The binder covers a largely nonpolar surface of the sulfur reduction protein DsrE from the Terrabacteria group. The site combines the open edge of a strand, a neighbouring helix rich in small side chains, and the loops beside them.

Target sequence: MTAKLLCVGLHATDDQTLAALPFVTALGAKSGGIDVEIALVGEAVYLMKDEVARSVHGVGFPPLSELLEKTISAEIPIWI

The starting design, an 83-residue minibinder: SELLKEPPKKATEDDIKEILKDPEARKTFESILKKQREYNKGEDVLPSIPDEAKGFSILLLFDGKQFILTIKDLKLIFKLLEQ

All structures and binding outcomes here are computed predictions, not measurements.

The binder's first strand and the loop before it pair with the target through backbone hydrogen bonds, from G55, S57, L59 and L61 to target L10, V8, L6 and K4. Its second helix lies across target V24 to G32. Each step edits the working design, meaning the best so far, and is compared with it. Residues belong to the binder unless marked as the target's.

Step 1 is F56D+L60M+F62M, all on the pairing strand. F56 rests on target L21, P22 and T25, L60 on target L5, and F62 on target M1. The variant is predicted to be a severely compromised binder. D56 trades the ring's packing for hydrogen bonds to target H11 and the L10 backbone, and G55 loses its backbone bond. M60 keeps target L5, while M62 only grazes target T2. Putting a charge in place of a ring on a nonpolar patch is probably costly, though no edit is tested alone.

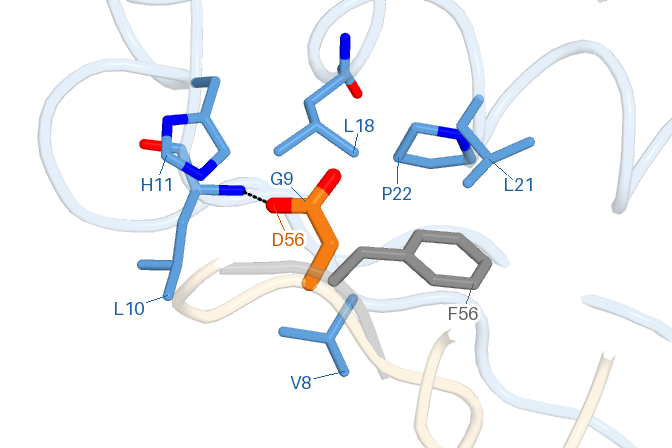
F56D near target L10, H11, L21 and P22, with the old side chain gray, the new one orange and target residues blue. Each close-up shows one of several predicted models, with close polar atoms joined by dashes; the text counts only contacts that most of the models share.

Step 2 is I32R+K35F+F56L. On the second helix, I32 covers target T25, G28 and A29, and K35 lies on target L27 and G28; F56 meets target L21, P22 and T25. The prediction is a large loss in affinity. L56 keeps the ring's partners and F35 adds target V24. R32 leaves target A29 and hydrogen-bonds to target T25, while Q36 loses its bond there. Arginine may be hard to bury between helices, and leucine may touch the same residues as phenylalanine without filling the same space.

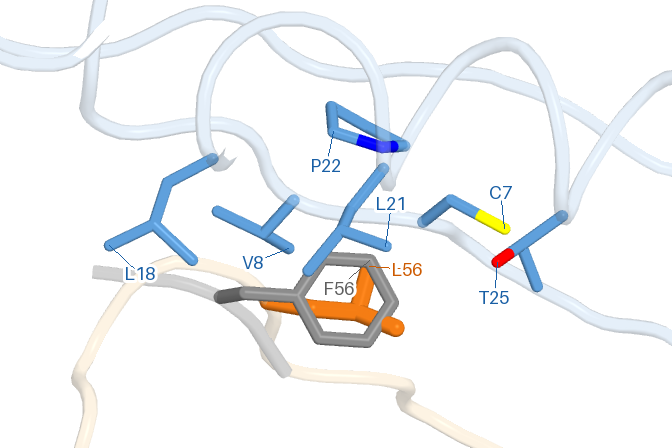
F56L beside target L21, P22 and T25.

Step 3 is K27L+I58M+I71F. Strand residue I58 sits on target L5, while helix residues K27 and I71 just brush target G32 and L21, respectively. The modelled interface is likely worse than that of the working design. L27 remains peripheral, M58 keeps target L5, and F71 settles on target L21. Binder S31 loses its hydrogen bonds to the backbone of target G28 and G32, which may outweigh the added packing.

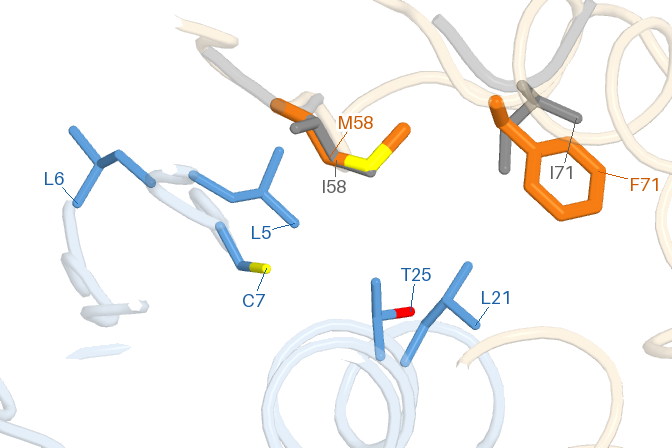
I58M and I71F with target L5, L21 and T25.

Step 4, I49K+K54E, alters the loop before the strand. I49 leans on target L18, and the K54 backbone bonds to target H11. In the model, this variant behaves as a much weaker binder. K49 finds no lasting partner, E54 only skims target L10 and H11, and G55 loses its bond to target L10. Removing a nonpolar contact while reversing a nearby charge plausibly loosens the entry to the strand.

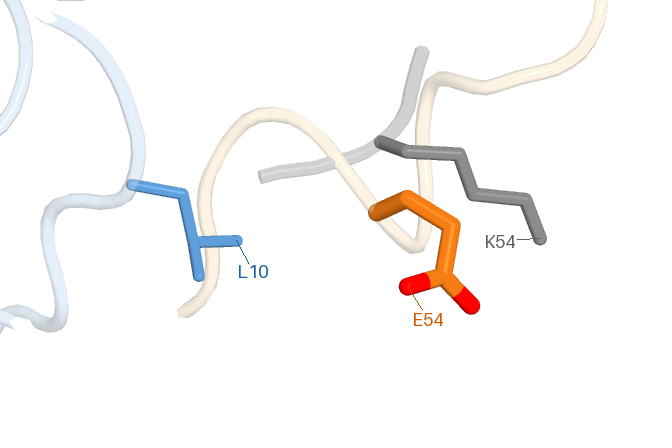
K54E next to target L10.

Step 5 is I32M+I49T+I58T. These isoleucines touch, in turn, the target's T25, G28 and A29 patch, its L18 and its L5. The computed result is a steep loss in affinity. M32 keeps its partners and adds target L5, which T58 also still touches. T49 lets go of target L18, and the G55 backbone bond disappears again. Threonine is branched like isoleucine, but perhaps too small and polar for these leucine surfaces.

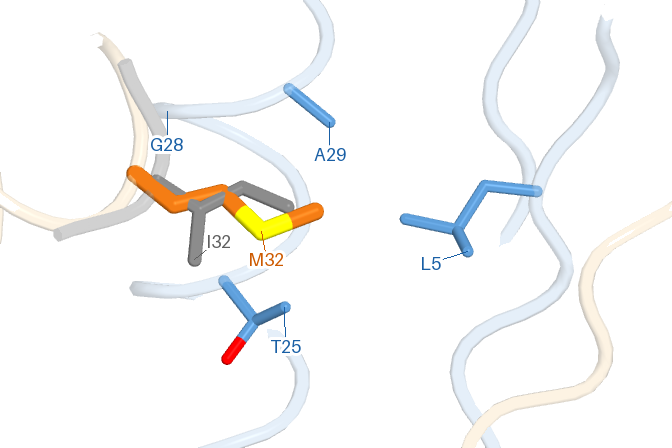
I32M among target L5, T25, G28 and A29.

Step 6 is E18D+S57K. E18, on the first helix, makes no regular contact, and S57 pairs through its backbone with target V8. The predicted interface is poorer than the working design's. K57 keeps that bond and lays its side chain on target V8, and L46 gains target L21. These contacts do not explain the decline, although a positive charge at 57 may be unwelcome.

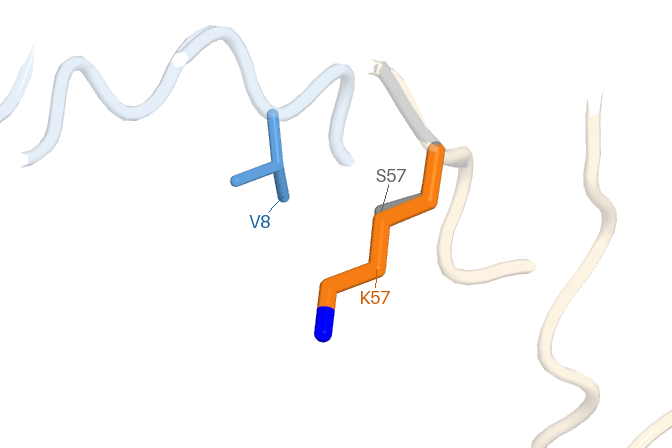
S57K beside target V8.

Step 7 is S31I+L46F. Binder S31 hydrogen-bonds to the backbone of target G28 and G32, and loop residue L46 lightly touches target L21. The variant is expected to bind far more weakly. I31 presses on both glycines without the hydrogen bonds, F46 gets no firmer hold, and K35 loses target L27. Glycines leave the target's backbone exposed, so a small polar side chain probably approaches more comfortably than a branched hydrocarbon.

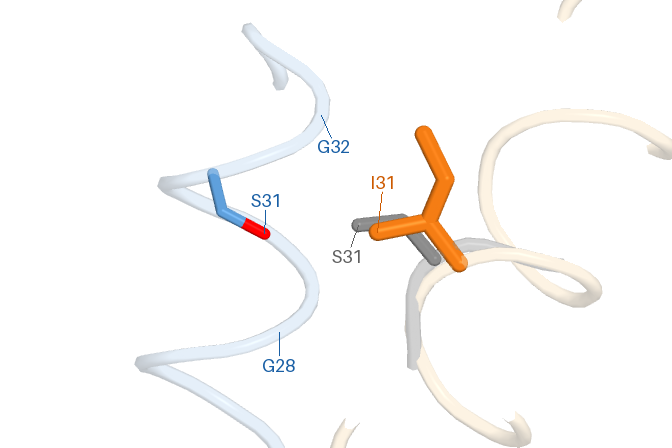
Binder S31I facing target G28, S31 and G32.

Step 8 is K35R+F56W. K35 lies across target L27 and G28, and F56 across target L21, P22 and T25. Predicted affinity falls sharply. R35 keeps its packing and adds a hydrogen bond to target S31. W56 gives up target T25, which I58 now touches, and Y39 and F62 lose target L27 and M1, respectively. The larger ring may fit poorly where the strand meets the target's helix.

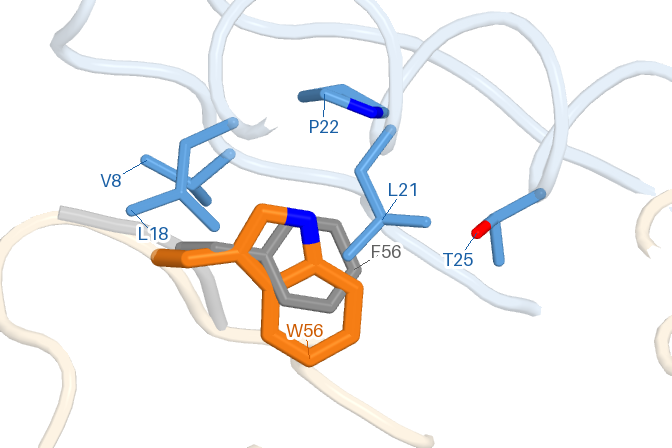
F56W with target L18, L21, P22 and T25.

Step 9 is I32Y+F56Y+F62H. I32 and F56 flank target T25, and F62 touches target M1. The modelled interface is likely far worse than the working design's. Y32 moves from target G28 and A29 toward V24, Y56 hydrogen-bonds to target T25 and adds V8, and H62 scarcely reaches target T2. Q36 loses its hold on target V24 and T25. Extra bulk and hydroxyl groups may crowd this closely packed region.

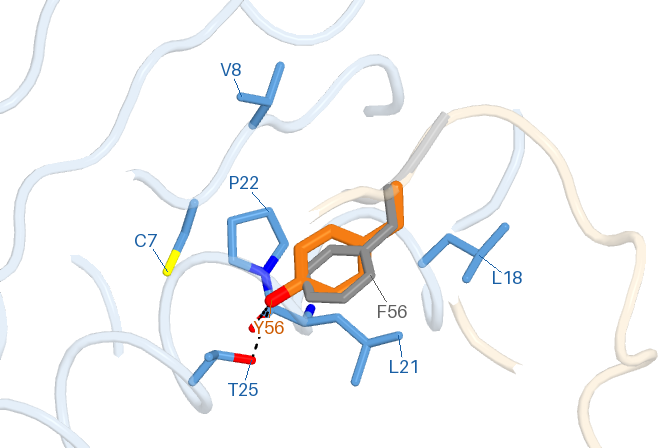
F56Y near target V8, L21, P22 and T25.

Step 10, I58V+L59F, changes the middle of the strand. I58 touches target L5, and L59 meets target L6 with both backbone and side chain. The variant is predicted to bind about as well as the working design, which is still the starting sequence. V58 keeps target L5, while F59 retains the backbone bond but loses the packing. Backbone pairing may matter more here than the exact nonpolar side chain.

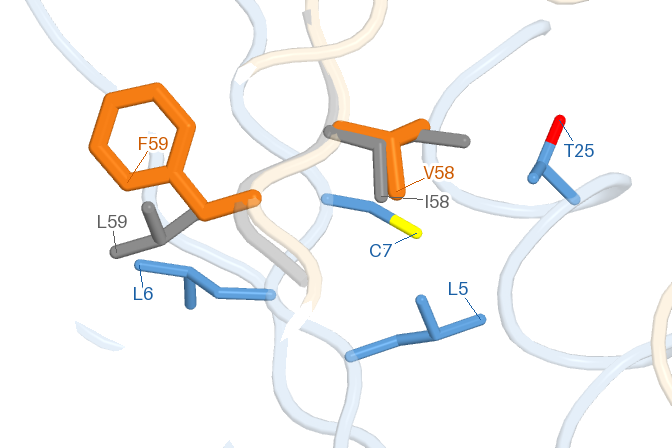
L59F and I58V along target L5, L6 and C7.

Step 11 is Y39Q+I49Y. Y39, ending the second helix, spans target V24, L27, F61, P62, L67 and K70, and I49 touches target L18. The calculation gives a loss in affinity. Q39 keeps only target V24, F61 and P62. Y49 packs against target D15 and L18 and hydrogen-bonds to both, the latter through its backbone. These new bonds apparently cannot replace the broad coverage of the ring at 39, though Y49 may carry its own cost.

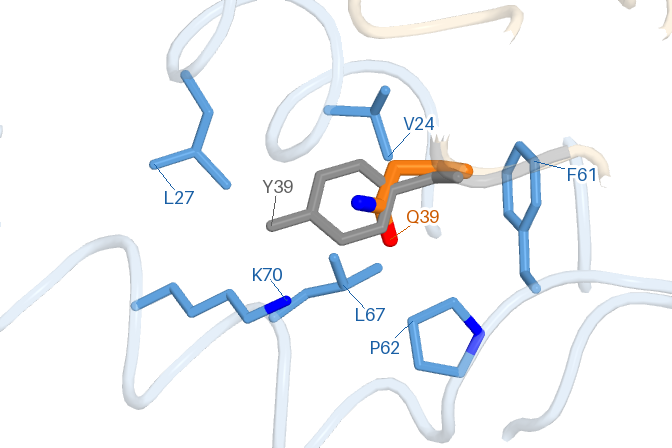
Y39Q amid target V24, L27, F61, P62, L67 and K70.

Step 12 is K35Q+S57D. K35 rests on target L27 and G28, and S57 pairs with target V8. The modelled interface is likely better than that of the working design, and both edits are carried forward. Q35 adds target V24, D57 keeps the backbone bond, and I58 reaches target T25, although Q36 loses its firm contacts and Y39 loses target L27. Both edits make the binder more negative, which might suit the site, but their contributions cannot be separated.

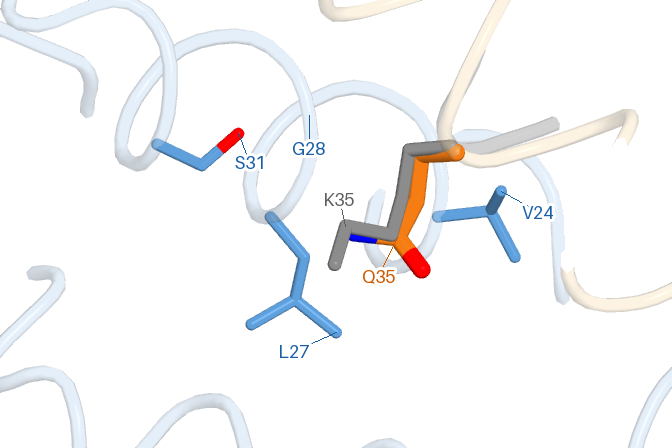
K35Q against target V24, L27, G28 and S31.

Step 13 is A25L+T28A+E30S, on the second helix. T28 touches target A29 and I34, while the other two have no consistent partner. The prediction is essentially no change in affinity, and the edits are left behind. L25 reaches target A3, A28 keeps only target I34, and Q35 loses target V24. Packing gained and lost may roughly cancel.

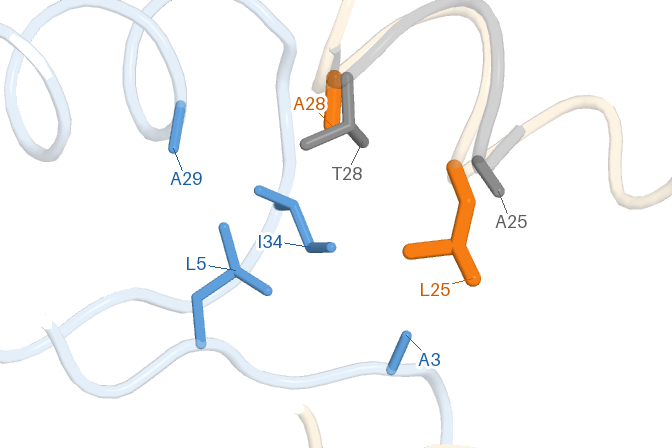
T28A and A25L near target A3, A29 and I34.

Step 14 is Q36F+N40E+D57E. Q36 now only grazes target L21 and V24, loop residue N40 brushes target G60, and D57 pairs with target V8. The computed interface is likely on a par with the working design, which stays. F36 contacts target L21, V24 and F61, E40 loses touch, and E57 preserves both bond and charge. Y39 loses target L67, so the new ring may gain partly at its neighbour's expense.

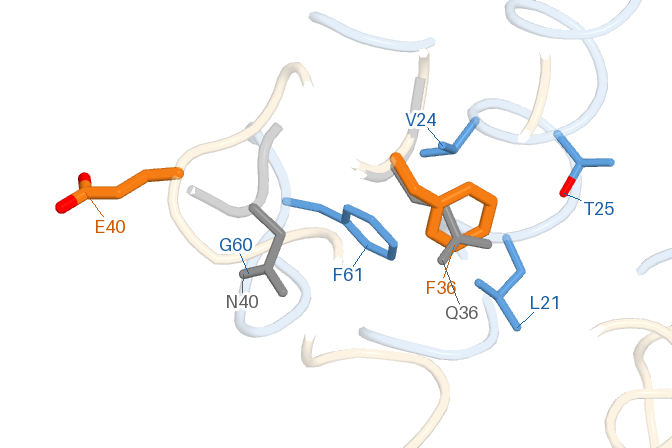
Q36F and N40E with target L21, V24, G60 and F61.

Step 15 is L3F+V45S, both in loops. L3 has no stable contact, and V45 rests on target F61. The variant is modelled as a weaker binder. F3 reaches target K4, S45 still touches target F61, and L46 and I49 gain packing on the target's helix. The added contacts do not account for the result; serine may simply be a poorer partner than valine for an aromatic ring.

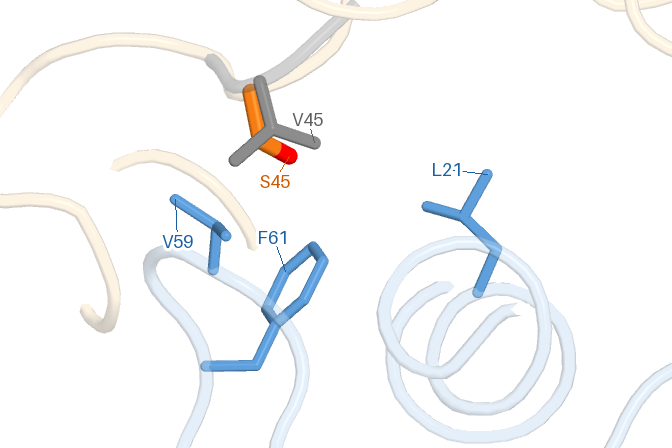
V45S beside target L21, V59 and F61.

Step 16 is A25L+K41G+L60V. Neither A25 on the helix nor K41 in the following loop holds the target, while L60 touches target L5. The prediction is a gain in affinity, and all three edits join the working design. V60 keeps target L5, L25 lightly brushes target L5 and I34, and G41 has no partner. The contacts leave the gain unexplained. A shorter residue at 60 might make room for a longer one at 25, or glycine might relax the loop.

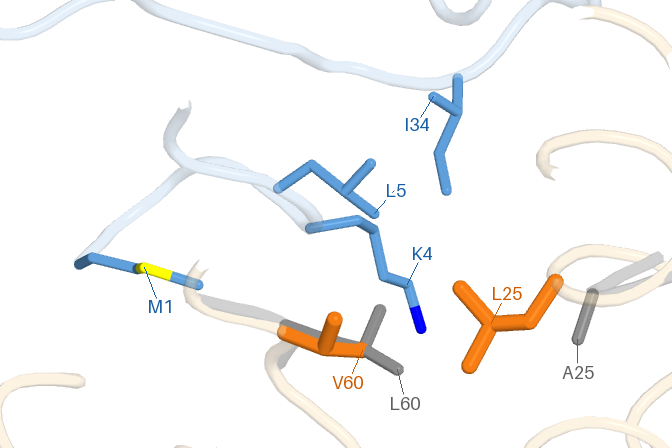
L60V and A25L around target L5 and I34.

Step 17 is L46V+F56M+D57Y. L46 skims target L21, F56 covers target L21, P22 and T25, and D57 pairs with target V8. The predicted interface is much worse than the working design's. V46 settles on target L21 and Y57 on target V8 and L10, but neither M56 nor I58 holds target T25, and K54 loses its bond to target H11. Flexible methionine probably substitutes poorly for the ring, and losing the charge at 57 may add to the cost.

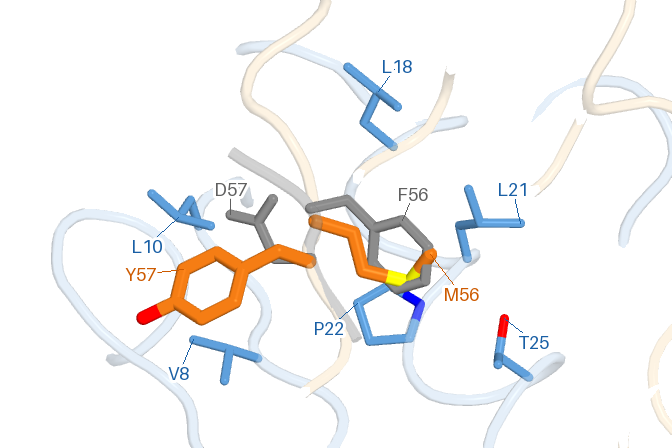
F56M and D57Y with target V8, L10, L21, P22 and T25.

Step 18 is E2D+I32L+V60I. E2 has no persistent contact, I32 covers target T25, G28 and A29, and V60 touches target L5. The variant is predicted to be a badly compromised binder. D2 stays free and I60 keeps target L5, but L32 slides off target G28 and A29 toward V24, and Q35 also loses target G28. Leucine and isoleucine differ only in branching, which suggests that shape matters on this shallow patch, though I60 may share the blame.

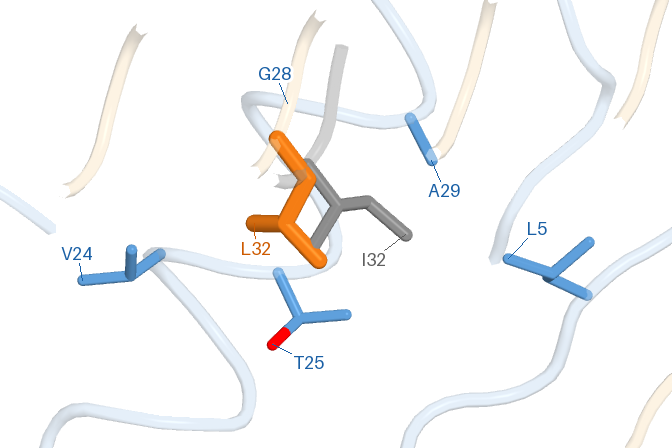
I32L over target V24, T25, G28 and A29.

Step 19 is I68R+D73N, on the second strand and third helix, where neither residue engages the target. Computed affinity is about unchanged, and the edits are not kept. The new side chains also stay clear of the target, which probably explains the tolerance. Elsewhere, L3 gains target L6 and L61 stops packing against target K4.

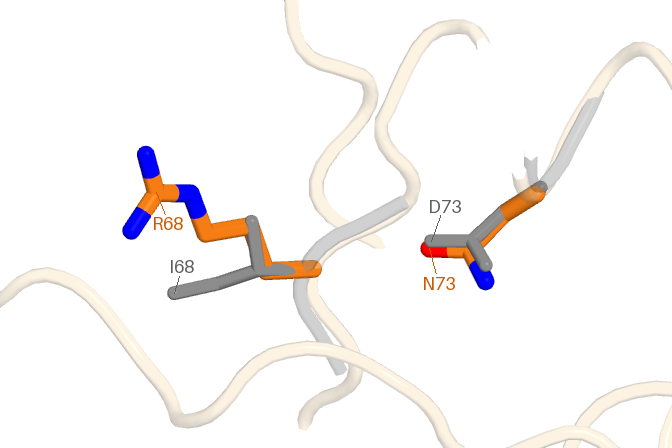
I68R and D73N, with no target residue near enough to be drawn.

The best design overall comes from step 16. It carries A25L+K35Q+K41G+S57D+L60V and is predicted to bind better than the start.

Final sequence: SELLKEPPKKATEDDIKEILKDPELRKTFESILKQQREYNGGEDVLPSIPDEAKGFDILVLFDGKQFILTIKDLKLIFKLLEQ

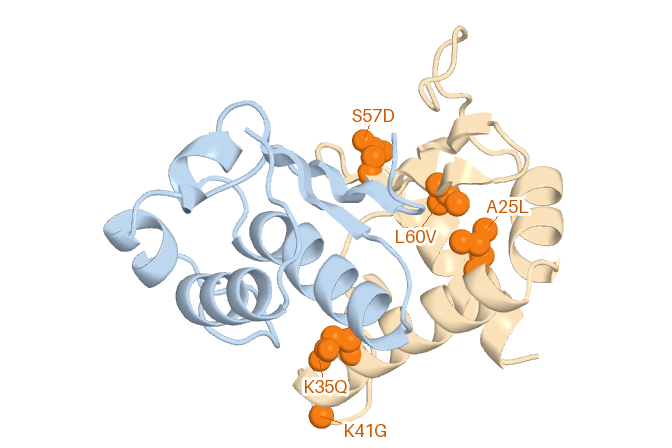
The final complex, with the target pale blue, the binder pale orange and the side chains that differ from the start as orange spheres.

For this target, the predictions favor a binder whose backbone pairs with target K4, L6, V8 and L10, with closely fitted nonpolar side chains against the target's helix. They favor phenylalanine at 56, on target L21, P22 and T25, and isoleucine at 32, on target T25, G28 and A29. Every variant replacing either fares far worse, though always with other edits present. Around that core, they favor a broad aromatic ring at 39, nonpolar residues at 45 and 49 for target F61 and L18, and a small polar residue at 31.

The predicted gains come in groups: neutral glutamine at 35 with an acidic residue at 57, and compact valine at 60 with leucine at 25 and glycine at 41. Positions 58 and 59 accept some nonpolar alternatives. The predictions argue against charge or extra bulk at 32 and 56, polar replacements at 45 and 49, lysine or tyrosine at 57, and edits that break the G55 backbone bond where the strand pairing begins.